# Minibinder variants against an AraC effector-binding domain

A proline in a glycine-rich loop marks the binding site on this target, an AraC effector-binding domain-containing protein from Actinomycetes. The site also takes in one face of a helix and a second loop bearing acidic residues.

Target sequence: MSYEVTEVDLPERPAAVVRGHVAHDGIPAFLGGAFSAVIAAVGPRGLGPAGPAFARYRVADDGGWDIEAGFSLLAPLVGGDGEVEATTLPAGLAARTLHVGDYGMLGEAYAAVTAWLSEHDLAAAGEPWECYLDGPEVETPRTEVFFPCRPR

Starting minibinder, 93 residues: SEYYKAFKELSREELEELVEGNKRFLELAKENLEGEEKAALLKNIVLHVAYGLKKAGAESLARELKEALIEVFGPEDPDVVRAVELYRRVVER

Structure prediction before any mutation:
């Protein structure tokens, strides 16, 4: 798959997430629960969802996944709401690409962005995240990948 | 799917509060967003709120939210037209 990688300058955005630690096969259930919990908490407050569903992943030491999953907001969530926590998506320089198709092939997008960063003398500056642009009805869903970066 | 878990656990009154909050959110969005950000917001309201309401058995509330989209932005707004078309495809299907 061929990826067009672009450089973007992002605003800082308030967000709300649910954080969890799951095995690989537990990811879909976790995401579904997290996304609905965030909407249930922020919707009555009039805060969002202000953008697509997103998830930020980190491979844990035990081979599982640490995940933050939720939505950006128009204004900060003040105070928590059960498992729903306030956070931010970082401002600054990022590499962006669009993955079209099976979520199982997202590793290719990450590899393409990593190679592109190296070729453009940029270093990673934080954990990447994915924005899910389409719903479950779409056969070939679109997923944006954002890699925070900085000049070397 | 677990996507609708929290919606199914809410009372009817709580689902109504979710809809009322989203109506306020739409008014703020009209005042503050335009272009691609507005288009994305309206799409995500349909995909994540209206559809969730339908899956929780609250289709009348999902319809109320669709009507609010039309009322706030106008029936001829291109982003509303696209959001309503999406609503028909995912909520009314």

All structures and binding effects here are predicted by a model, not observed in experiments. Each mutant is built on the best design so far, called the reference, and compared with it. Swapped residues always belong to the binder.

Mutant 1. The swap is His48 to Asn in helix 3, where the histidine lies against target Ile39 and Phe71. This mutant is predicted to bind more weakly, so the starting design remains the reference. Asn reaches the same two residues, but a small polar amide probably covers them less well than a ring.

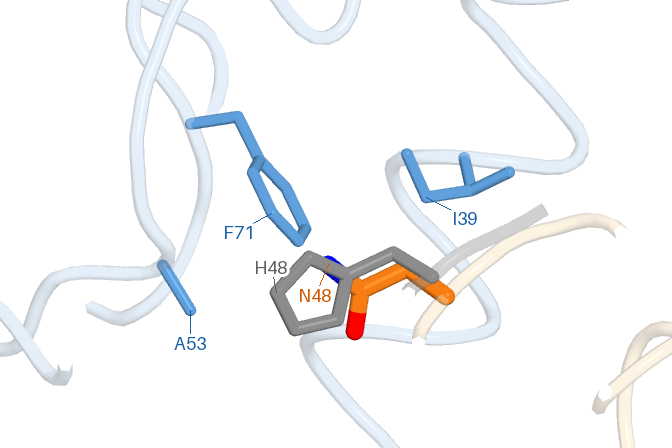
His48 to Asn, with the old side chain in gray, the new one in orange, and target Ile39, Ala53 and Phe71 in blue. Throughout, dashed lines are the polar contacts of just the one model drawn; the discussion ignores those that don't recur across predictions.

Mutant 2. Ala40 to Gln and His48 to Trp come together in helix 3. Ala40 has no lasting target contact, while His48 touches target Ile39 and Phe71. Predicted binding is greatly improved, and both swaps enter the reference. Gln40 meets target Pro52, and Trp48 rests on target Phe35, Ala53 and Phe71. The large indole plausibly fills this hydrophobic patch better, though this mutant cannot separate the two swaps.

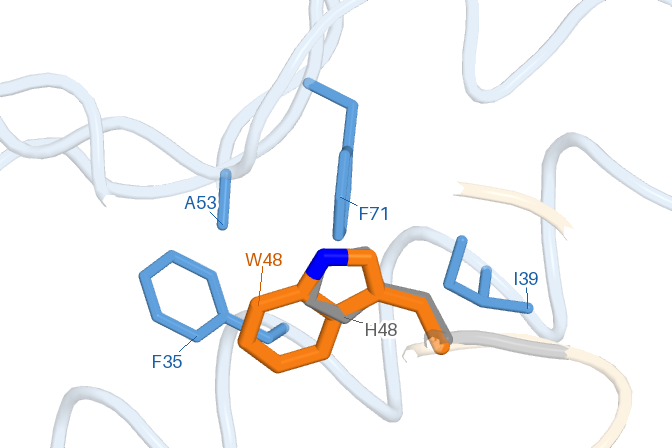
His48 to Trp, with target Phe35, Ile39, Ala53 and Phe71.

Mutant 3. Leu47 to Trp alters a helix 3 residue that sits on target Asp134 and Gly135. The swap is predicted to strengthen binding and is kept. Trp spans target Gly135, Pro136 and Val138, suggesting that a flat ring suits this loop. Binder Gln40 gains a hydrogen bond to the backbone of target Leu133, and binder Tyr51 gains one to target Glu137, which loses contact with binder Val90.

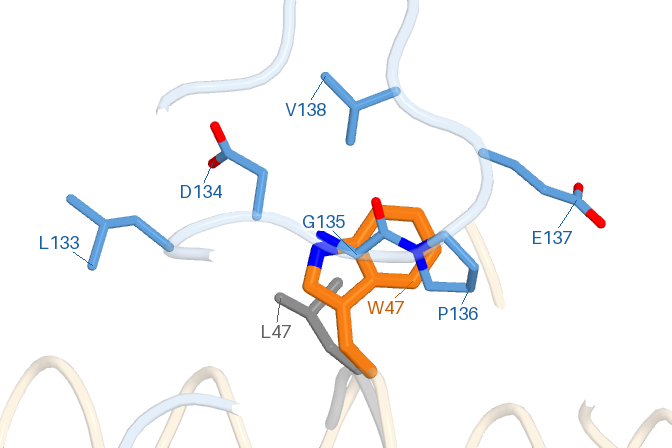
Leu47 to Trp, with the target loop from Leu133 to Val138.

Mutant 4. Glu2 to Val falls in the N-terminal loop, where the glutamate touches target Ala29. Predicted binding is essentially unchanged, and the reference keeps Glu2. Val meets the same alanine, so the charge seems to matter little here.

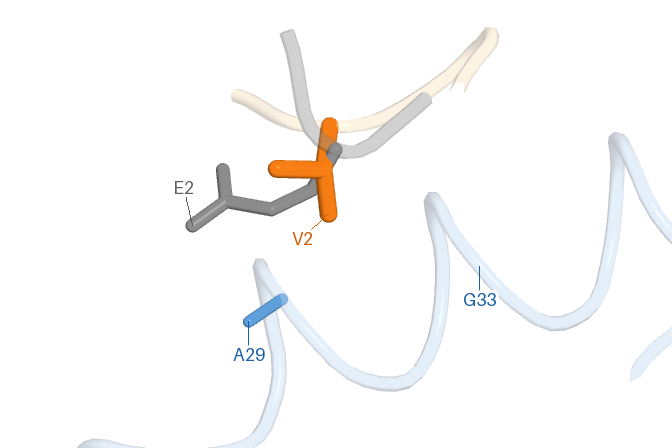
Glu2 to Val, beside target Ala29 and Gly33.

Mutant 5. Gln40 to Tyr replaces a side chain that contacts target Pro52 and Leu133 and hydrogen-bonds to the latter's backbone. The swap is predicted to be harmful and is dropped. Tyr touches both residues but lacks the hydrogen bond, which may account for the difference.

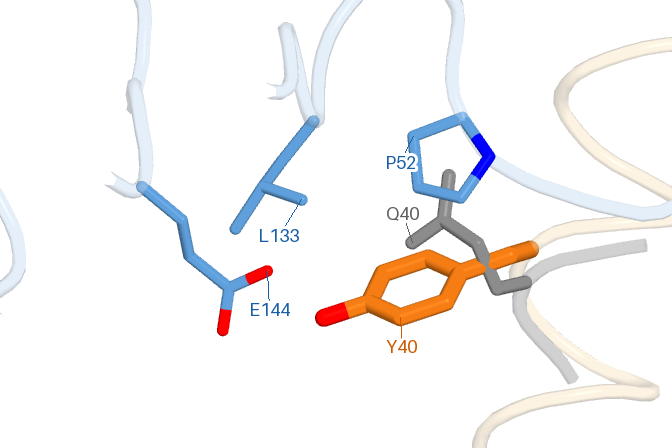
Gln40 to Tyr, with target Pro52, Leu133 and Glu144.

Mutant 6. Glu2 to Phe is paired with Leu18 to Ala. Glu2 touches target Ala29, and Leu18, in helix 2, lies against target Ile39, Gly43 and Pro44. Predicted binding is sharply reduced, and neither swap is kept. The binder cannot be placed reliably on the target, so there are no new contacts to interpret. Lost leucine packing, the bulky Phe or both could be responsible.

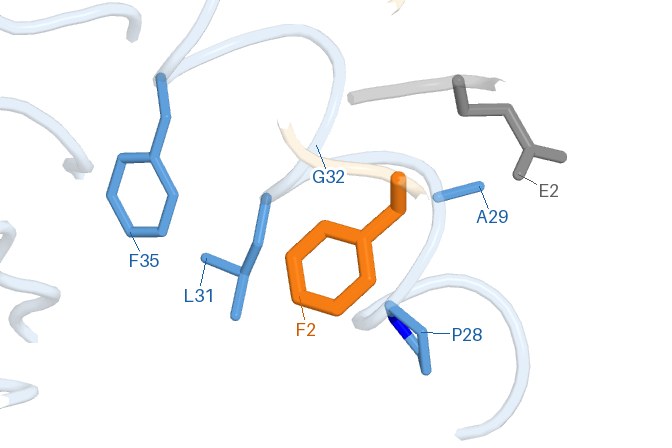
Glu2 to Phe, with target Pro28, Ala29, Leu31, Gly32 and Phe35.

Mutant 7. Leu18 to Glu and Phe25 to Ile both lie in helix 2. Leu18 contacts target Ile39, Gly43 and Pro44, while Phe25 covers target Gly46 through Ala50 and Leu74. The pair is predicted to weaken binding, and the reference stands. Glu18 retains Ile39 and Pro44, but Ile25 reaches only Gly46 and Gly48. The cost may come from poorer coverage of the loop or from placing a charge on a nonpolar surface.

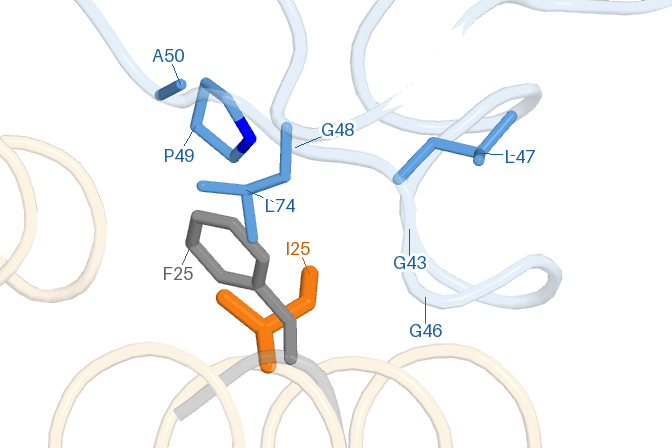
Phe25 to Ile, with target Gly43, Gly46 through Ala50, and Leu74.

Mutant 8. Leu18 to Met and Phe25 to Val change the same two residues, which face the target's Ile39 helix and Pro49 loop respectively. The mutant is predicted to bind much more weakly and is set aside. Met18 touches target Ile39 and Ala40, while Val25 loses target Leu47, Pro49 and Ala50. Valine is probably too small to span the loop, although its effect is not isolated.

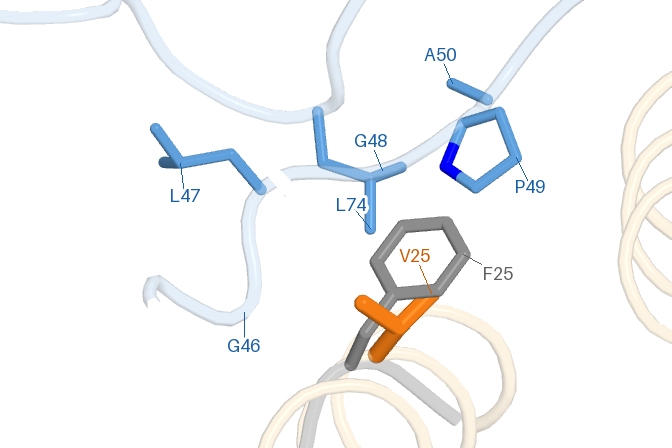
Phe25 to Val, facing target Gly46 through Ala50 and Leu74.

Mutant 9. Leu41 to Ala shortens a helix 3 side chain that only grazes target Pro49 and Ala50. The mutant is predicted to bind more tightly and becomes the reference. Ala makes just as little contact, but binder Asn44 now rests on Pro49 and hydrogen-bonds to its backbone, while binder Ile45 loses touch with it. Binder Leu33 also meets target Leu74. Removing bulk may let the neighbors settle against the target.

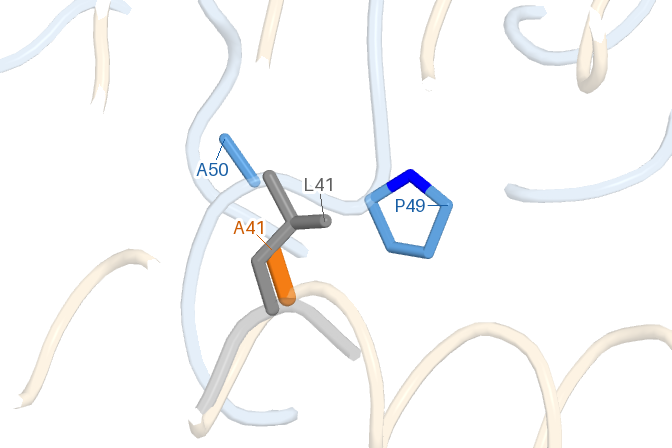
Leu41 to Ala, beside target Pro49 and Ala50.

Mutant 10. Trp48 to Leu replaces a ring that now contacts target Phe35, Ile39, Ala53, Phe71 and Pro136. The swap is predicted to weaken binding greatly, so Trp48 stays. Leu holds only Ile39 and Phe71, and binder Trp47 loses target Val138. Hydrophobicity alone appears insufficient without the reach of the indole.

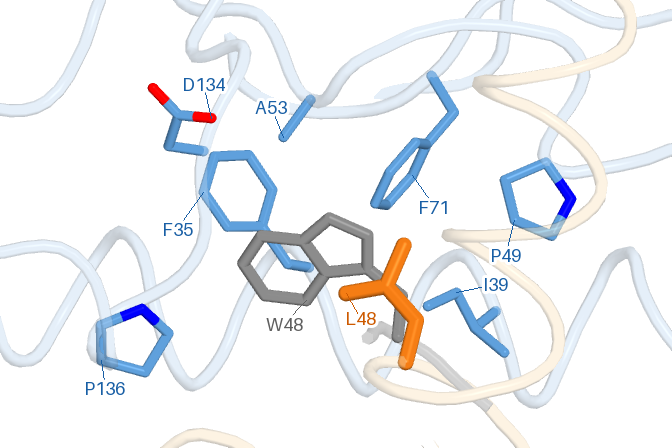
Trp48 to Leu, among target residues including Phe35, Ile39, Ala53, Phe71 and Pro136.

Mutant 11. Leu18 to Met is made alone, at a leucine that touches target Ile39 and Gly43 in this reference. The swap is predicted to be harmless, but brings no clear gain and is not kept. Met shifts onto target Ala40 and Pro44, apparently trading one modest nonpolar contact for another. This points to Val25 as the main liability in mutant 8, though the references differ.

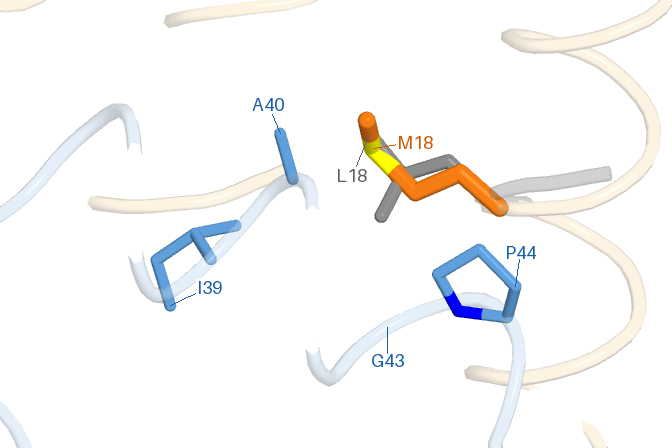
Leu18 to Met, with target Ile39, Ala40, Gly43 and Pro44.

Mutant 12. Leu28 to Gln puts an amide in helix 2, where the leucine leans on target Leu74. Predicted binding is about the same, and Leu28 is retained. Gln only brushes Leu74, which suggests that this contact contributes little.

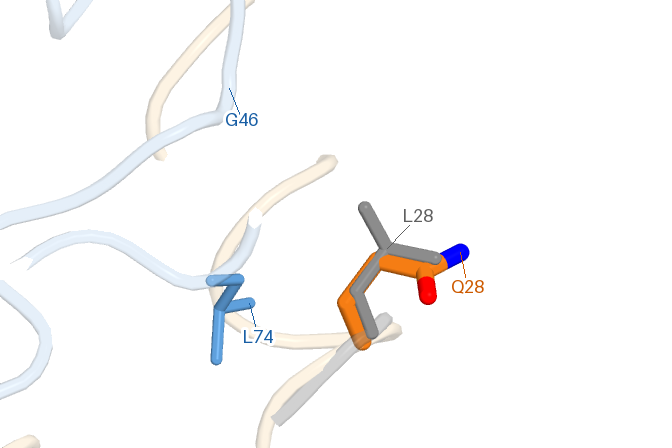
Leu28 to Gln, near target Gly46 and Leu74.

Mutant 13. Trp48 to Arg exchanges the ring lying on target Phe35, Ile39, Ala53, Phe71 and Pro136 for a long, charged side chain. Predicted binding is reduced, and the reference stands. Arg keeps only Ile39 and Phe71, so lost coverage is again the likely cause. The contacts do not clearly explain why it costs less than Leu.

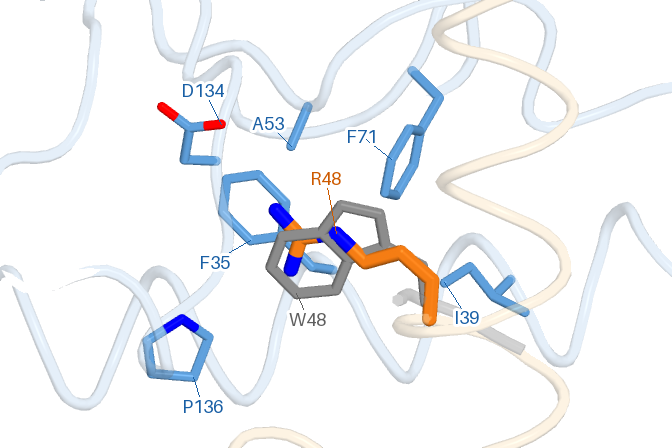
Trp48 to Arg, with target Phe35, Ile39, Ala53, Phe71, Asp134 and Pro136.

Mutant 14. Phe25 to Gln changes the residue covering target Gly46 through Ala50 and Leu74. The swap is predicted to be very harmful and is dropped. Gln touches Gly48, Pro49 and Leu74 and hydrogen-bonds to the Pro49 backbone. However, binder Asn44 loses its own bond there, and binder Glu37 loses its salt bridge to target Arg13. One polar contact seems a poor substitute for a ring spread over the loop.

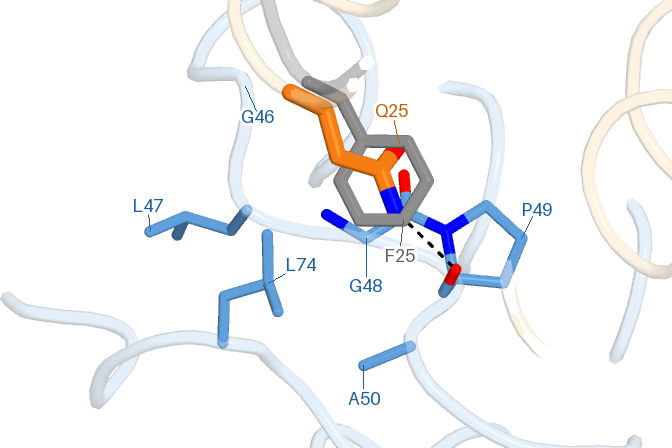
Phe25 to Gln, with target Gly46 through Ala50 and Leu74.

Mutant 15. Leu18 to Tyr places an aromatic ring where the leucine meets target Ile39 and Gly43. This mutant is predicted to bind far more weakly, so Leu18 stays. Tyr adds target Ala40 and Pro44 to those contacts, yet binder Phe7 loses target Ser36 and binder Val49 loses target Pro49. The ring may be too bulky and shift the binder, though the contacts alone do not explain so large an effect.

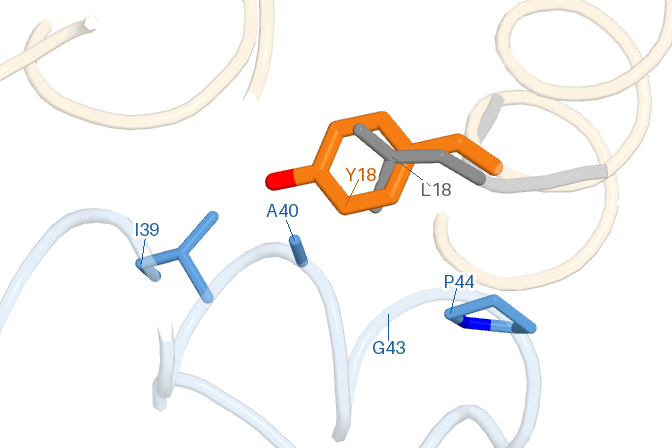
Leu18 to Tyr, beside target Ile39, Ala40, Gly43 and Pro44.

Mutant 16. Leu18 to Ile is combined with Trp48 to Ile. Leu18 touches target Ile39 and Gly43, and Trp48 covers the patch around target Phe35 and Phe71. Predicted binding is greatly reduced, and neither swap is carried forward. Ile18 moves to target Ala40 and Pro44, much as Met does, while Ile48 reaches only target Ile39 and Phe71. Mutant 10 suggests that losing the indole could suffice, but Ile18 may also contribute.

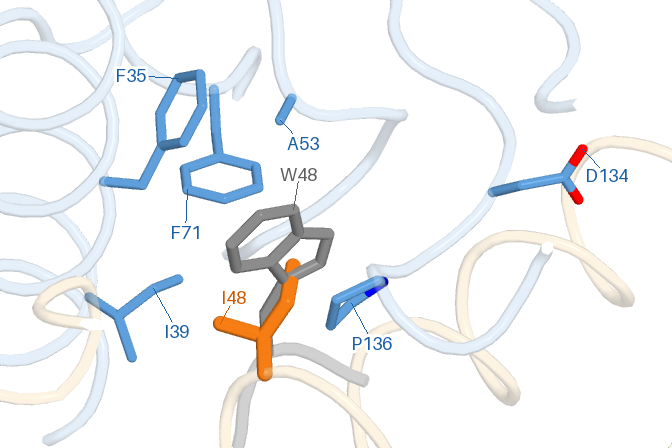
Trp48 to Ile, with target Phe35, Ile39, Ala53, Phe71, Asp134 and Pro136.

Mutant 17. Tyr3 to Thr alters the N-terminal loop, where the tyrosine lies across target Leu31, Gly32, Phe35 and Pro136. Predicted binding is effectively unchanged, and the reference keeps Tyr3. Thr touches only Gly32, and the contacts do not explain why so much packing can be spared.

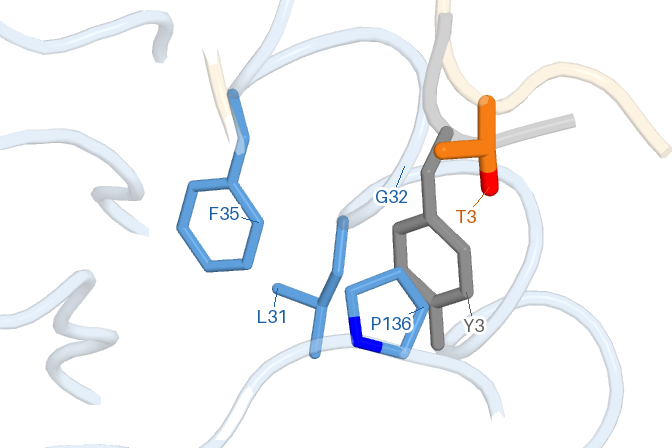
Tyr3 to Thr, with target Leu31, Gly32, Phe35 and Pro136.

The best design overall is mutant 9, which carries Ala40 to Gln, Leu41 to Ala, Leu47 to Trp and His48 to Trp. It is predicted to bind much more tightly than the start, with a confidently modelled interface.

Final sequence: SEYYKAFKELSREELEELVEGNKRFLELAKENLEGEEKAQALKNIVWWVAYGLKKAGAESLARELKEALIEVFGPEDPDVVRAVELYRRVVER

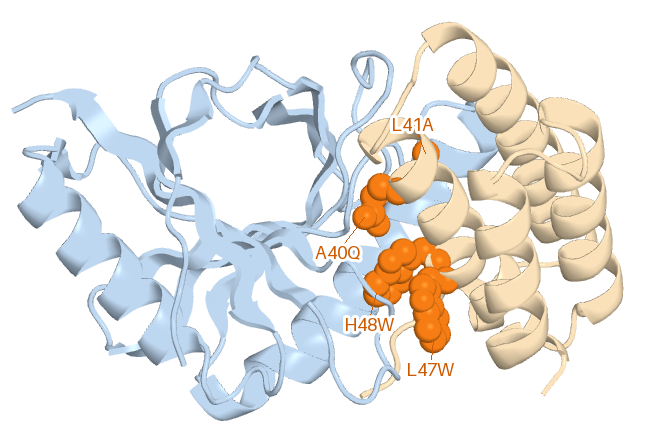
The final complex, with the target in pale blue, the binder in pale orange, and side chains that differ from the start as orange spheres.

Against this target, the predictions favor broad aromatic side chains at three binder positions. Trp48 covers the hydrophobic patch around target Phe35 and Phe71, Phe25 spans the loop around target Pro49, and Trp47 lies along target Gly135, Pro136 and Val138. In support, they favor a small residue at binder position 41, a hydrogen-bonding Gln over Tyr at 40, and a medium-sized nonpolar Leu or Met at 18. Binder positions 2, 3 and 28 tolerate the single swaps tried. The predictions argue against replacing the rings at 25 or 48 with aliphatic or polar side chains, and against a bulky Tyr at 18, even though it touches more of the target.